# Mutating a nanobody against a NifB/NifX family protein

The target was a NifB/NifX family molybdenum-iron cluster-binding protein from Methanogenium, possibly a single domain of it.

Target sequence: MKVCITSKGDSPESAAENRFGRTPYFVVYNDETGEVIETINNASANDASGVGPKVVQMLVSKGVNVVVTGQVGGNANKGLEVAGIPTYAFGEAKTVADAYTAYKAGTLKRIV

Starting nanobody, numbered sequentially along the chain: EVQLVESGGGLVQAGGSLRLSCVASGITISNGLTAWYRQPPGNERDWVATIAGERTRYADSVKGRFTVSRDNAKNTLYLQMNSLEPEDTATYYCWDFEHEIWGQGTLVTVSS

Predicted structure:
């Protein structure tokens, strides 16, 4: 299973990013091993419009199973719901690694 | 022009099978988020099945009877419908998330 976390930088020590569609990076964990398997620079982050749908489409094509982020806009919410990608808010977590640990502990609020 | 065109509907007796097709033109639906919906006579449009990348999801009412699939080379989405019941009578639509477009629909009538 692949768990995707929105991030301000390209490592687990980076600050978690509140925005879904305009996050600079995605950090992807293998949920079976707990290891990062991919870091994605968000090519769509600065597009004028359509950012949420483009991100959902890319995550679907990459086989992402779970999203951890700060919040999700209405059009991205619809896409994640229809795709069956559970999405969690990272709450008080400061870094990507902290958000992943909280996700594994089952303490995060489900928002999609 | 961008469009989705459904076909394969018709009249079938209860217990029968049909396979619906949805051909995409002007866009690529491979590896993306696409879905089947249906609208029974006099009712709202209901979600039936989703294909997202390689993952599939089904409404409870069709699980075990319907199978969604995609032929990426033909840019075509399919819905195999088995063990049809009169309650499956509806106009069936395909929908693409990224482009927010619907097909025109294909009518399925299941007689008792």
């Amino acid at each position: 299973m692949k768990v995707c976390i929105t991030s301000k930088g390209d490592s687990p020590e980076s600050a978690a990013e509140n925005r879904f569609g305009r996050t600079p990076y995605f950090v992807v964990y293998n949920d079976e091993t707990g290891e990062v398997i991919e870091t994605i620079n968000n090519a769509s982050a600065n597009d004028a419009s359509g950012v949420g749908p483009k991100v959902v489409q890319m995550l679907v094509s990459k086989g992402v199973n779970v999203v951890v982020t700060g919040q999700v806009g209405g059009n991205a919410n619809k896409g994640l719901e229809v795709a069956g990608i559970p999405t969690y808010a990272f709450g008080e977590a400061k870094t990507v690694a902290d958000a992943y640990t909280a996700y594994k502990a089952g303490t995060l609020k489900r928002i999609v | 022009e961008v469009q989705l065109v459904e076909s394969g509907g018709g009249l079938v007796q209860a217990g029968g099978s049909l396979r619906l097709s949805c051909v995409a033109s002007g866009i690529t639906i491979s590896n993306g988020l696409t879905a089947w919906y249906r609208q029974p006579p006099g009712n709202e449009r209901d979600w039936v099945a989703t294909i997202a990348g390689e993952r599939t999801r089904y409404a409870d009412s069709v699980k075990g009877r319907f199978t969604v699939s995609r032929d990426n080379a033909k840019n075509t989405l399919y819905l195999q419908m088995n063990s049809l019941e009169p309650e499956d009578t509806a106009t069936y639509y395909c929908w693409d998330f990224e482009h927010e477009i619907w097909g025109q629909g294909t009518l399925v009538t299941v007689s008792s």

Every structure and verdict here came from computation, and no affinity was measured.

## 1. R55→W

The CDR2 mutation R55→W was predicted to destabilize the complex severely, so the starting nanobody remained the template, the best design so far. R55 had hydrogen-bonded to the backbone of target A83, at the end of a helix. The mutant could not be placed reliably, perhaps because a rigid indole cannot reach that carbonyl as a flexible arginine can.

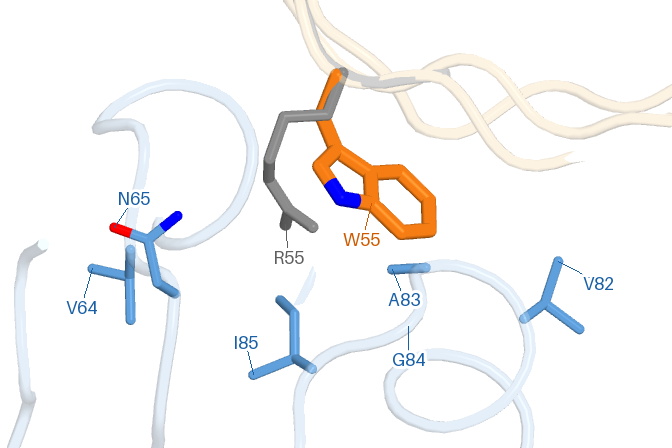
R55→W overlaid on the template's pose near target V64, A83 and G84, with the old side chain gray, the new one orange and target residues blue. These views use one predicted model apiece and draw its polar contacts as dashes; some don't hold up in repeat predictions, and the text doesn't count them.

## 2. N31→A and F97→E

Together, N31→A and F97→E were predicted to be harmful and were dropped. CDR1 position 31 only grazed the target in either form. In CDR3, F97 had rested against target P53, V56, N75 and G79. Glutamate kept these contacts except N75, but plausibly paid for bringing a charge into a largely nonpolar patch. Binder L33 and W95 also lost touch with target V82.

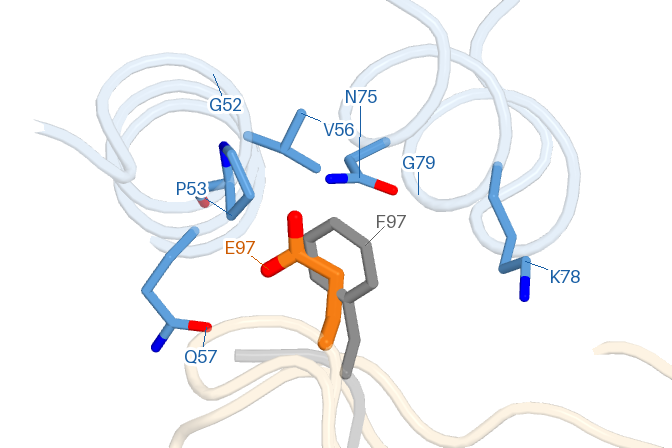
F97→E beside target P53, V56, N75 and G79.

## 3. L33→M and W95→A

A large destabilization was predicted for L33→M with W95→A, and neither was kept. In the template, CDR1 residue L33 lay against target G79, V82 and A83, while CDR3 residue W95 covered K78 and V82. The mutant had no dependable binding mode. Removing the indole probably left a gap, though the methionine may have contributed.

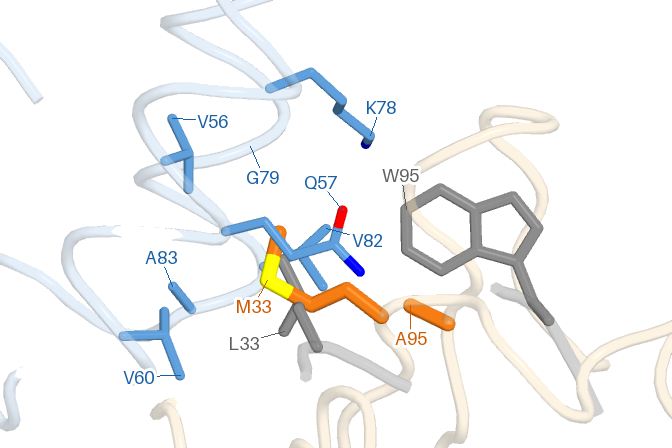
L33→M and W95→A with target K78, G79, V82 and A83.

## 4. L33→G

L33→G alone was predicted to be very harmful and was discarded. Leucine had combined nonpolar packing with a backbone hydrogen bond to target Q57. Glycine could in principle still make that bond, yet no reliable pose emerged, suggesting that the side chain was needed to fill the interface or steady the loop.

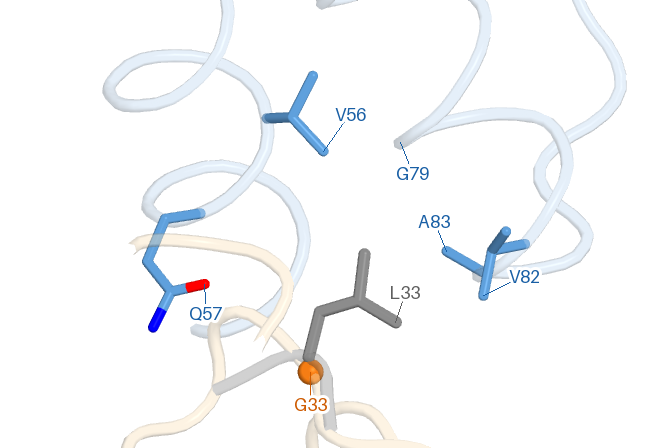
L33→G overlaid on the template's pose near target Q57, G79, V82 and A83.

## 5. G32→A and F97→Y

The pair G32→A and F97→Y was predicted to stabilize the complex and became the template. Tyrosine preserved the ring's contacts with target P53, V56 and G79 and added a hydrogen bond to the N75 backbone. Binder position 32 remained marginal, but neighboring N31 gained a backbone bond to target Q57 and contact with S61. Binder R57 bonded to the target's E81 backbone, while R55 lost its bond to A83. The new hydroxyl offered an attractive explanation, although alanine might also have stiffened CDR1.

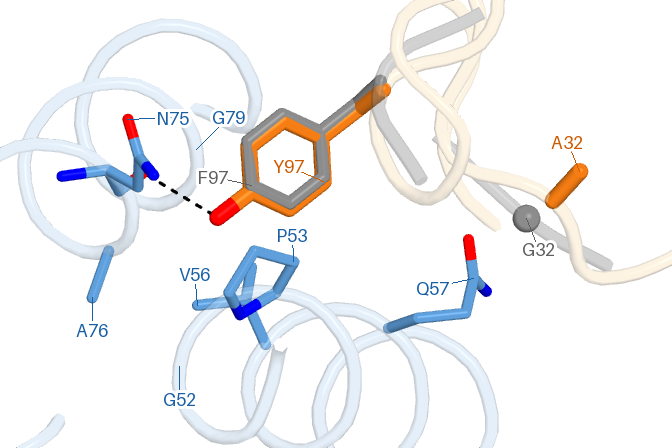
F97→Y and G32→A with target P53, V56, Q57, N75 and G79.

## 6. R55→M

R55→M was predicted to be harmful, leaving the template unchanged. Here the arginine had hydrogen-bonded to the backbone of target V64, whereas methionine merely brushed N65, A83 and I85. Along with the tryptophan mutant, this suggested that the exposed backbone favored a long, flexible hydrogen-bond donor.

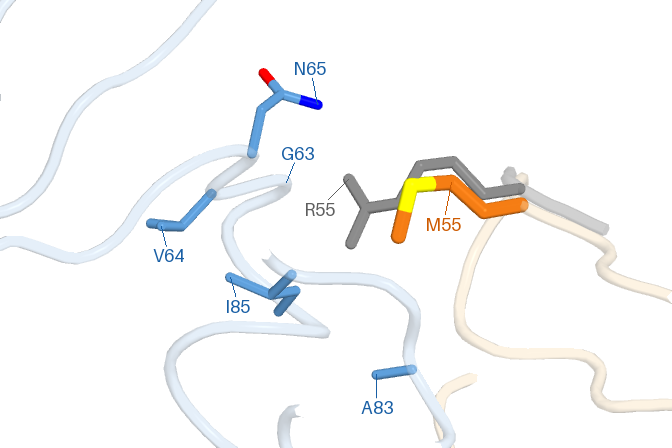
R55→M near target V64, N65, A83 and I85.

## 7. E100→D

Shortening a CDR3 side chain by E100→D was predicted to be helpful, and the mutation was carried forward. Glutamate had only skimmed target N75, and aspartate made no lasting contact. Binder Y97, however, now packed against N75. The shorter acid may have left it more room, but the contacts explained little.

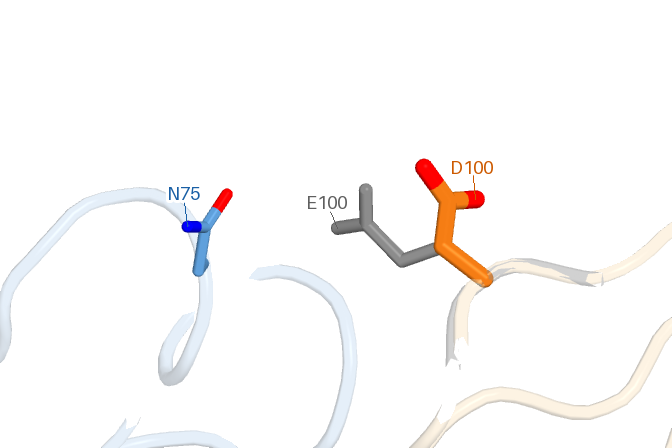
E100→D near target N75.

## 8. N31→R

The mutant N31→R was predicted to destabilize the complex and was set aside. N31 had leaned against target S61 and bonded to Q57 through its own backbone. Arginine lost both interactions and only grazed Q57, possibly because its length suited this edge of the interface poorly.

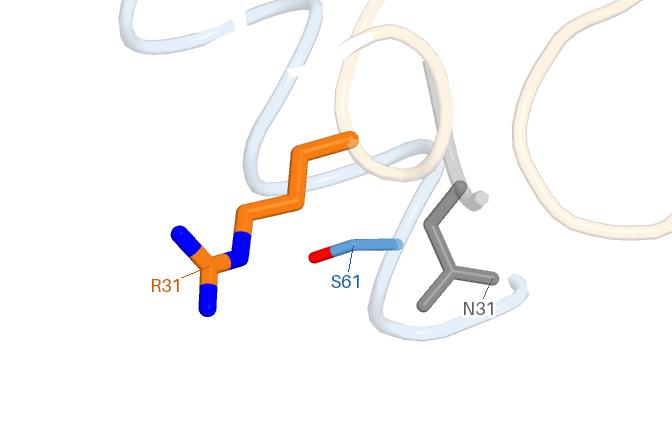
N31→R near target S61.

## 9. L33→P and E98→K

Combining L33→P with E98→K was predicted to be very harmful, and the template stood. Proline touched target V56, V82 and A83, but lost leucine's contacts with V60 and G79. The backbone bonds from binder positions 31 and 33 to target Q57 also vanished. In CDR3, lysine lay against Q57 as glutamate had. Proline, which restricts the backbone and lacks an amide hydrogen, seemed the likelier cause, though the charge reversal was not tested alone.

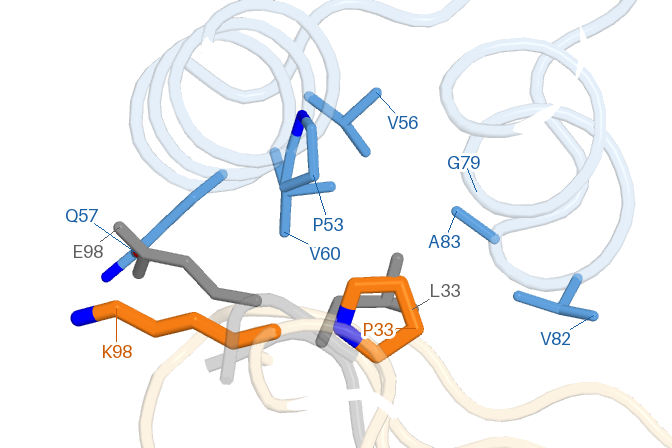
L33→P and E98→K with target V56, Q57, V60 and A83.

## 10. Y97→P

Y97→P was predicted to cause a large loss of stability and was rejected. Tyrosine had spanned target P53, V56, N75 and G79, bonding to the N75 backbone. Proline reached only P53, and binder E98 lost contact with target Q57. The small ring probably left the patch unfilled and may have distorted CDR3.

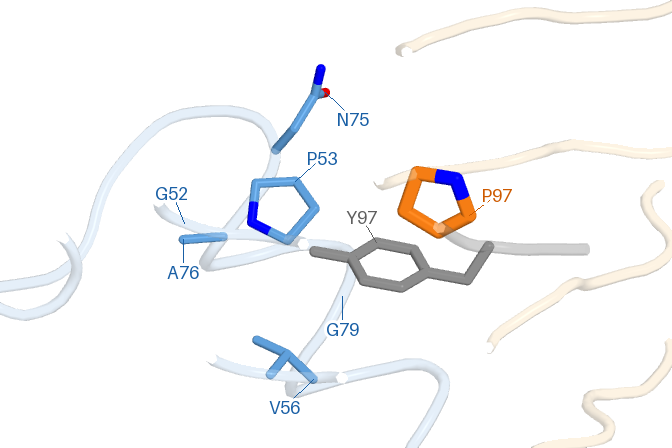
Y97→P beside target P53, V56, N75 and G79.

## 11. L33→W and R55→Q

Severe destabilization was predicted for L33→W with R55→Q, so both were abandoned. L33 had fitted against target V60, G79 and A83, and R55 had bonded to the V64 and A83 backbones. The mutant's placement was uncertain. Tryptophan may have been too bulky, glutamine too short, or both.

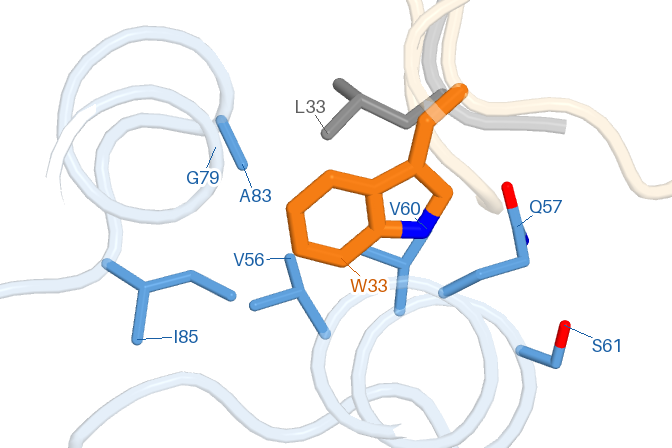
L33→W overlaid on the template's pose near target V60, G79 and A83.

## 12. A35→P and Y97→R

A35→P and Y97→R were jointly predicted to be very harmful and were not retained. CDR1 residue A35 had scarcely met target V82, while Y97 had covered the patch between P53 and G79. No trustworthy pose remained. Proline could have disturbed the nanobody's fold, and arginine put a charge where an aromatic ring had fitted.

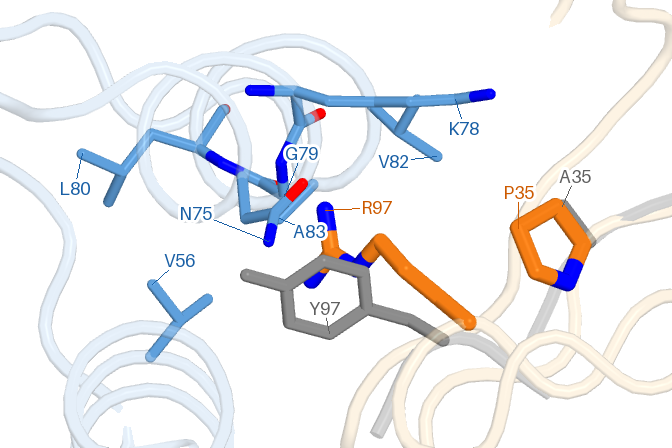
Y97→R and A35→P overlaid on the template's pose near target V56, N75, G79 and V82.

## 13. T50→Q and G53→R

The CDR2 pair T50→Q and G53→R was predicted to destabilize the complex greatly and was discarded. T50 had both touched target V82 and hydrogen-bonded to its backbone, while G53 lay at the fringe near V60. The mutant could not be positioned with confidence. Either larger side chain might have crowded the target or reshaped the loop.

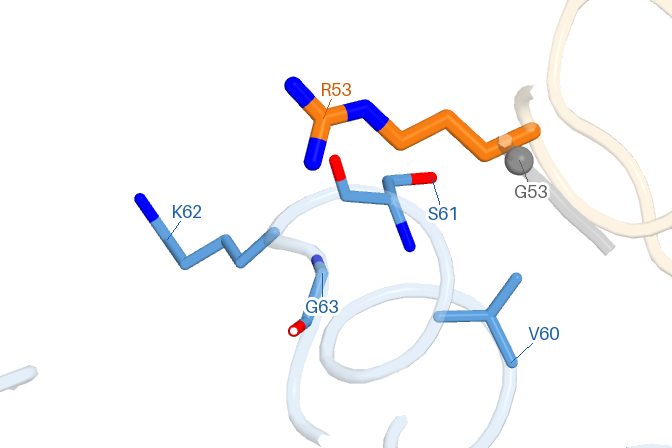
G53→R near target V60, S61 and K62.

## 14. W95→V and E98→Q

With W95→V and E98→Q, the prediction was again very harmful, and the template was kept. Glutamine preserved glutamate's contact with target Q57, but valine gave up tryptophan's hold on K78 and V82. Binder Y97 gained contact with target K78 while losing V56 and N75. This pointed to the missing indole, without isolating it.

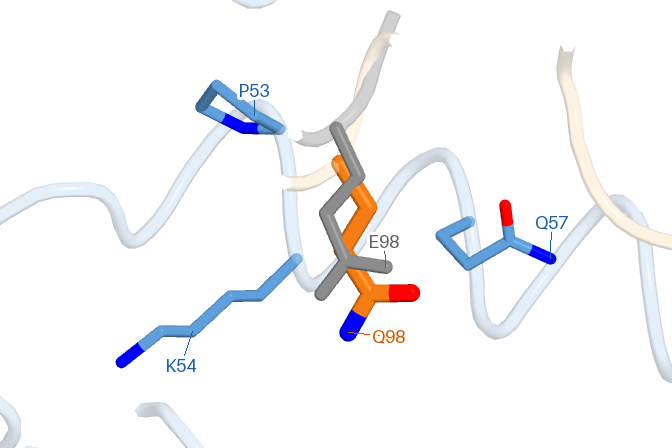
E98→Q beside target P53, K54 and Q57.

## 15. N31→D and Y97→H

N31→D with Y97→H was predicted to be harmful and went no further. Aspartate kept the backbone bond to target Q57 but lost S61. Histidine retained contact with target P53, V56 and G79 and hydrogen-bonded to N75 and G79. Binder L33, however, lost target V60 and A83, and W95 lost V82. The added polar bonding apparently did not repay the lost packing.

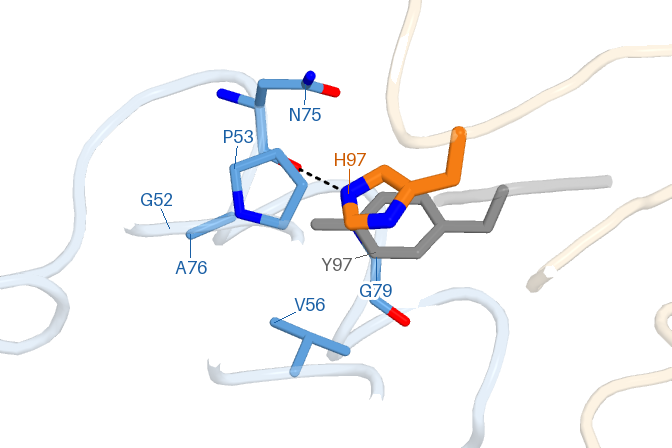
Y97→H beside target P53, V56, N75 and G79.

## 16. T34→N and E98→L

T34→N and E98→L were together predicted to stabilize the complex, and this mutant became the template. CDR1 position 34 had no persistent target contact before or after. E98 had lain against target Q57, and leucine extended that contact to P53 and K54. Binder A52 regained target A83, although R55 and R57 lost their bonds to target V64 and E81, respectively. Leucine's broader nonpolar coverage probably helped, but an indirect effect of asparagine could not be excluded.

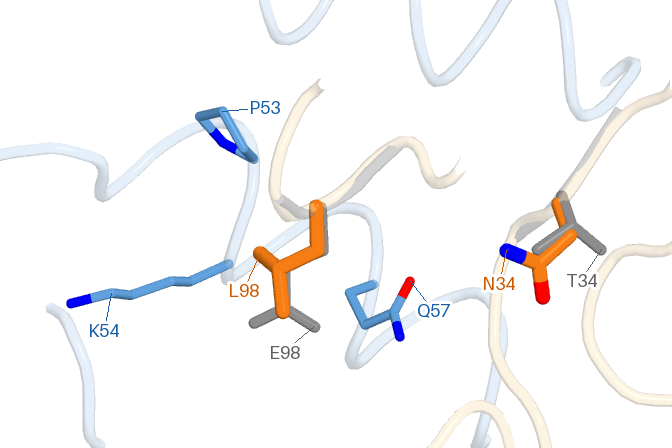
E98→L and T34→N with target P53, K54 and Q57.

## 17. R57→M and Y97→R

The mutations R57→M and Y97→R were predicted to be very harmful together and were dropped. Binder R57, in CDR2, had bonded to the target's V82 backbone and rested against G84. Methionine could not donate that bond, arginine again displaced the aromatic ring at 97, and no reliable pose was found. Either loss might have been responsible.

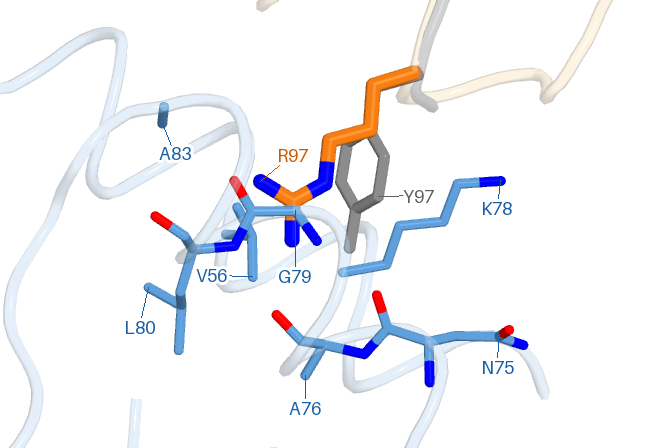
Y97→R overlaid on the template's pose near target V56, N75 and G79.

## What the predictions favored

The best design was mutant 16, carrying G32→A, T34→N, F97→Y, E98→L and E100→D. Its interface was modelled with confidence and predicted to be far more favorable than the starting one.

Final nanobody: EVQLVESGGGLVQAGGSLRLSCVASGITISNALNAWYRQPPGNERDWVATIAGERTRYADSVKGRFTVSRDNAKNTLYLQMNSLEPEDTATYYCWDYLHDIWGQGTLVTVSS

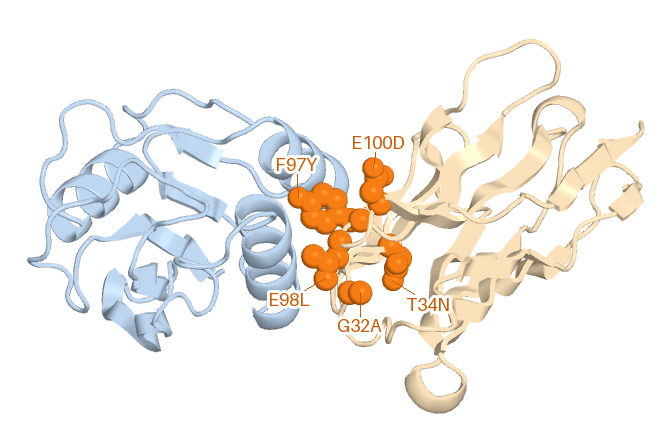
The final complex, with the target pale blue, the binder pale orange and side chains that differ from the start as orange spheres.

The predictions favored nonpolar coverage of two target helices. Binder L33 supplied a medium-sized side chain against target V60, G79 and A83, with a backbone bond to Q57. W95 laid a broad ring over K78 and V82. Position 97 suited an aromatic ring against P53, V56 and G79, and the best design's tyrosine also bonded to the N75 backbone. Leucine at 98 covered P53, K54 and Q57. Of the adopted mutations, only E100→D was tested alone.

Around this core, the models favored hydrogen-bond donors facing the target backbone at V82 and A83, supplied by binder T50, R55 and R57. Asparagine suited binder position 31, beside target S61.

The clearest changes to avoid were glycine at 33, proline at 97, tryptophan or methionine at 55, and arginine at 31. On the weaker evidence of paired mutations, the predictions also disfavored shrinking W95, charging position 97, placing proline or tryptophan at 33, and enlarging positions 50 and 53.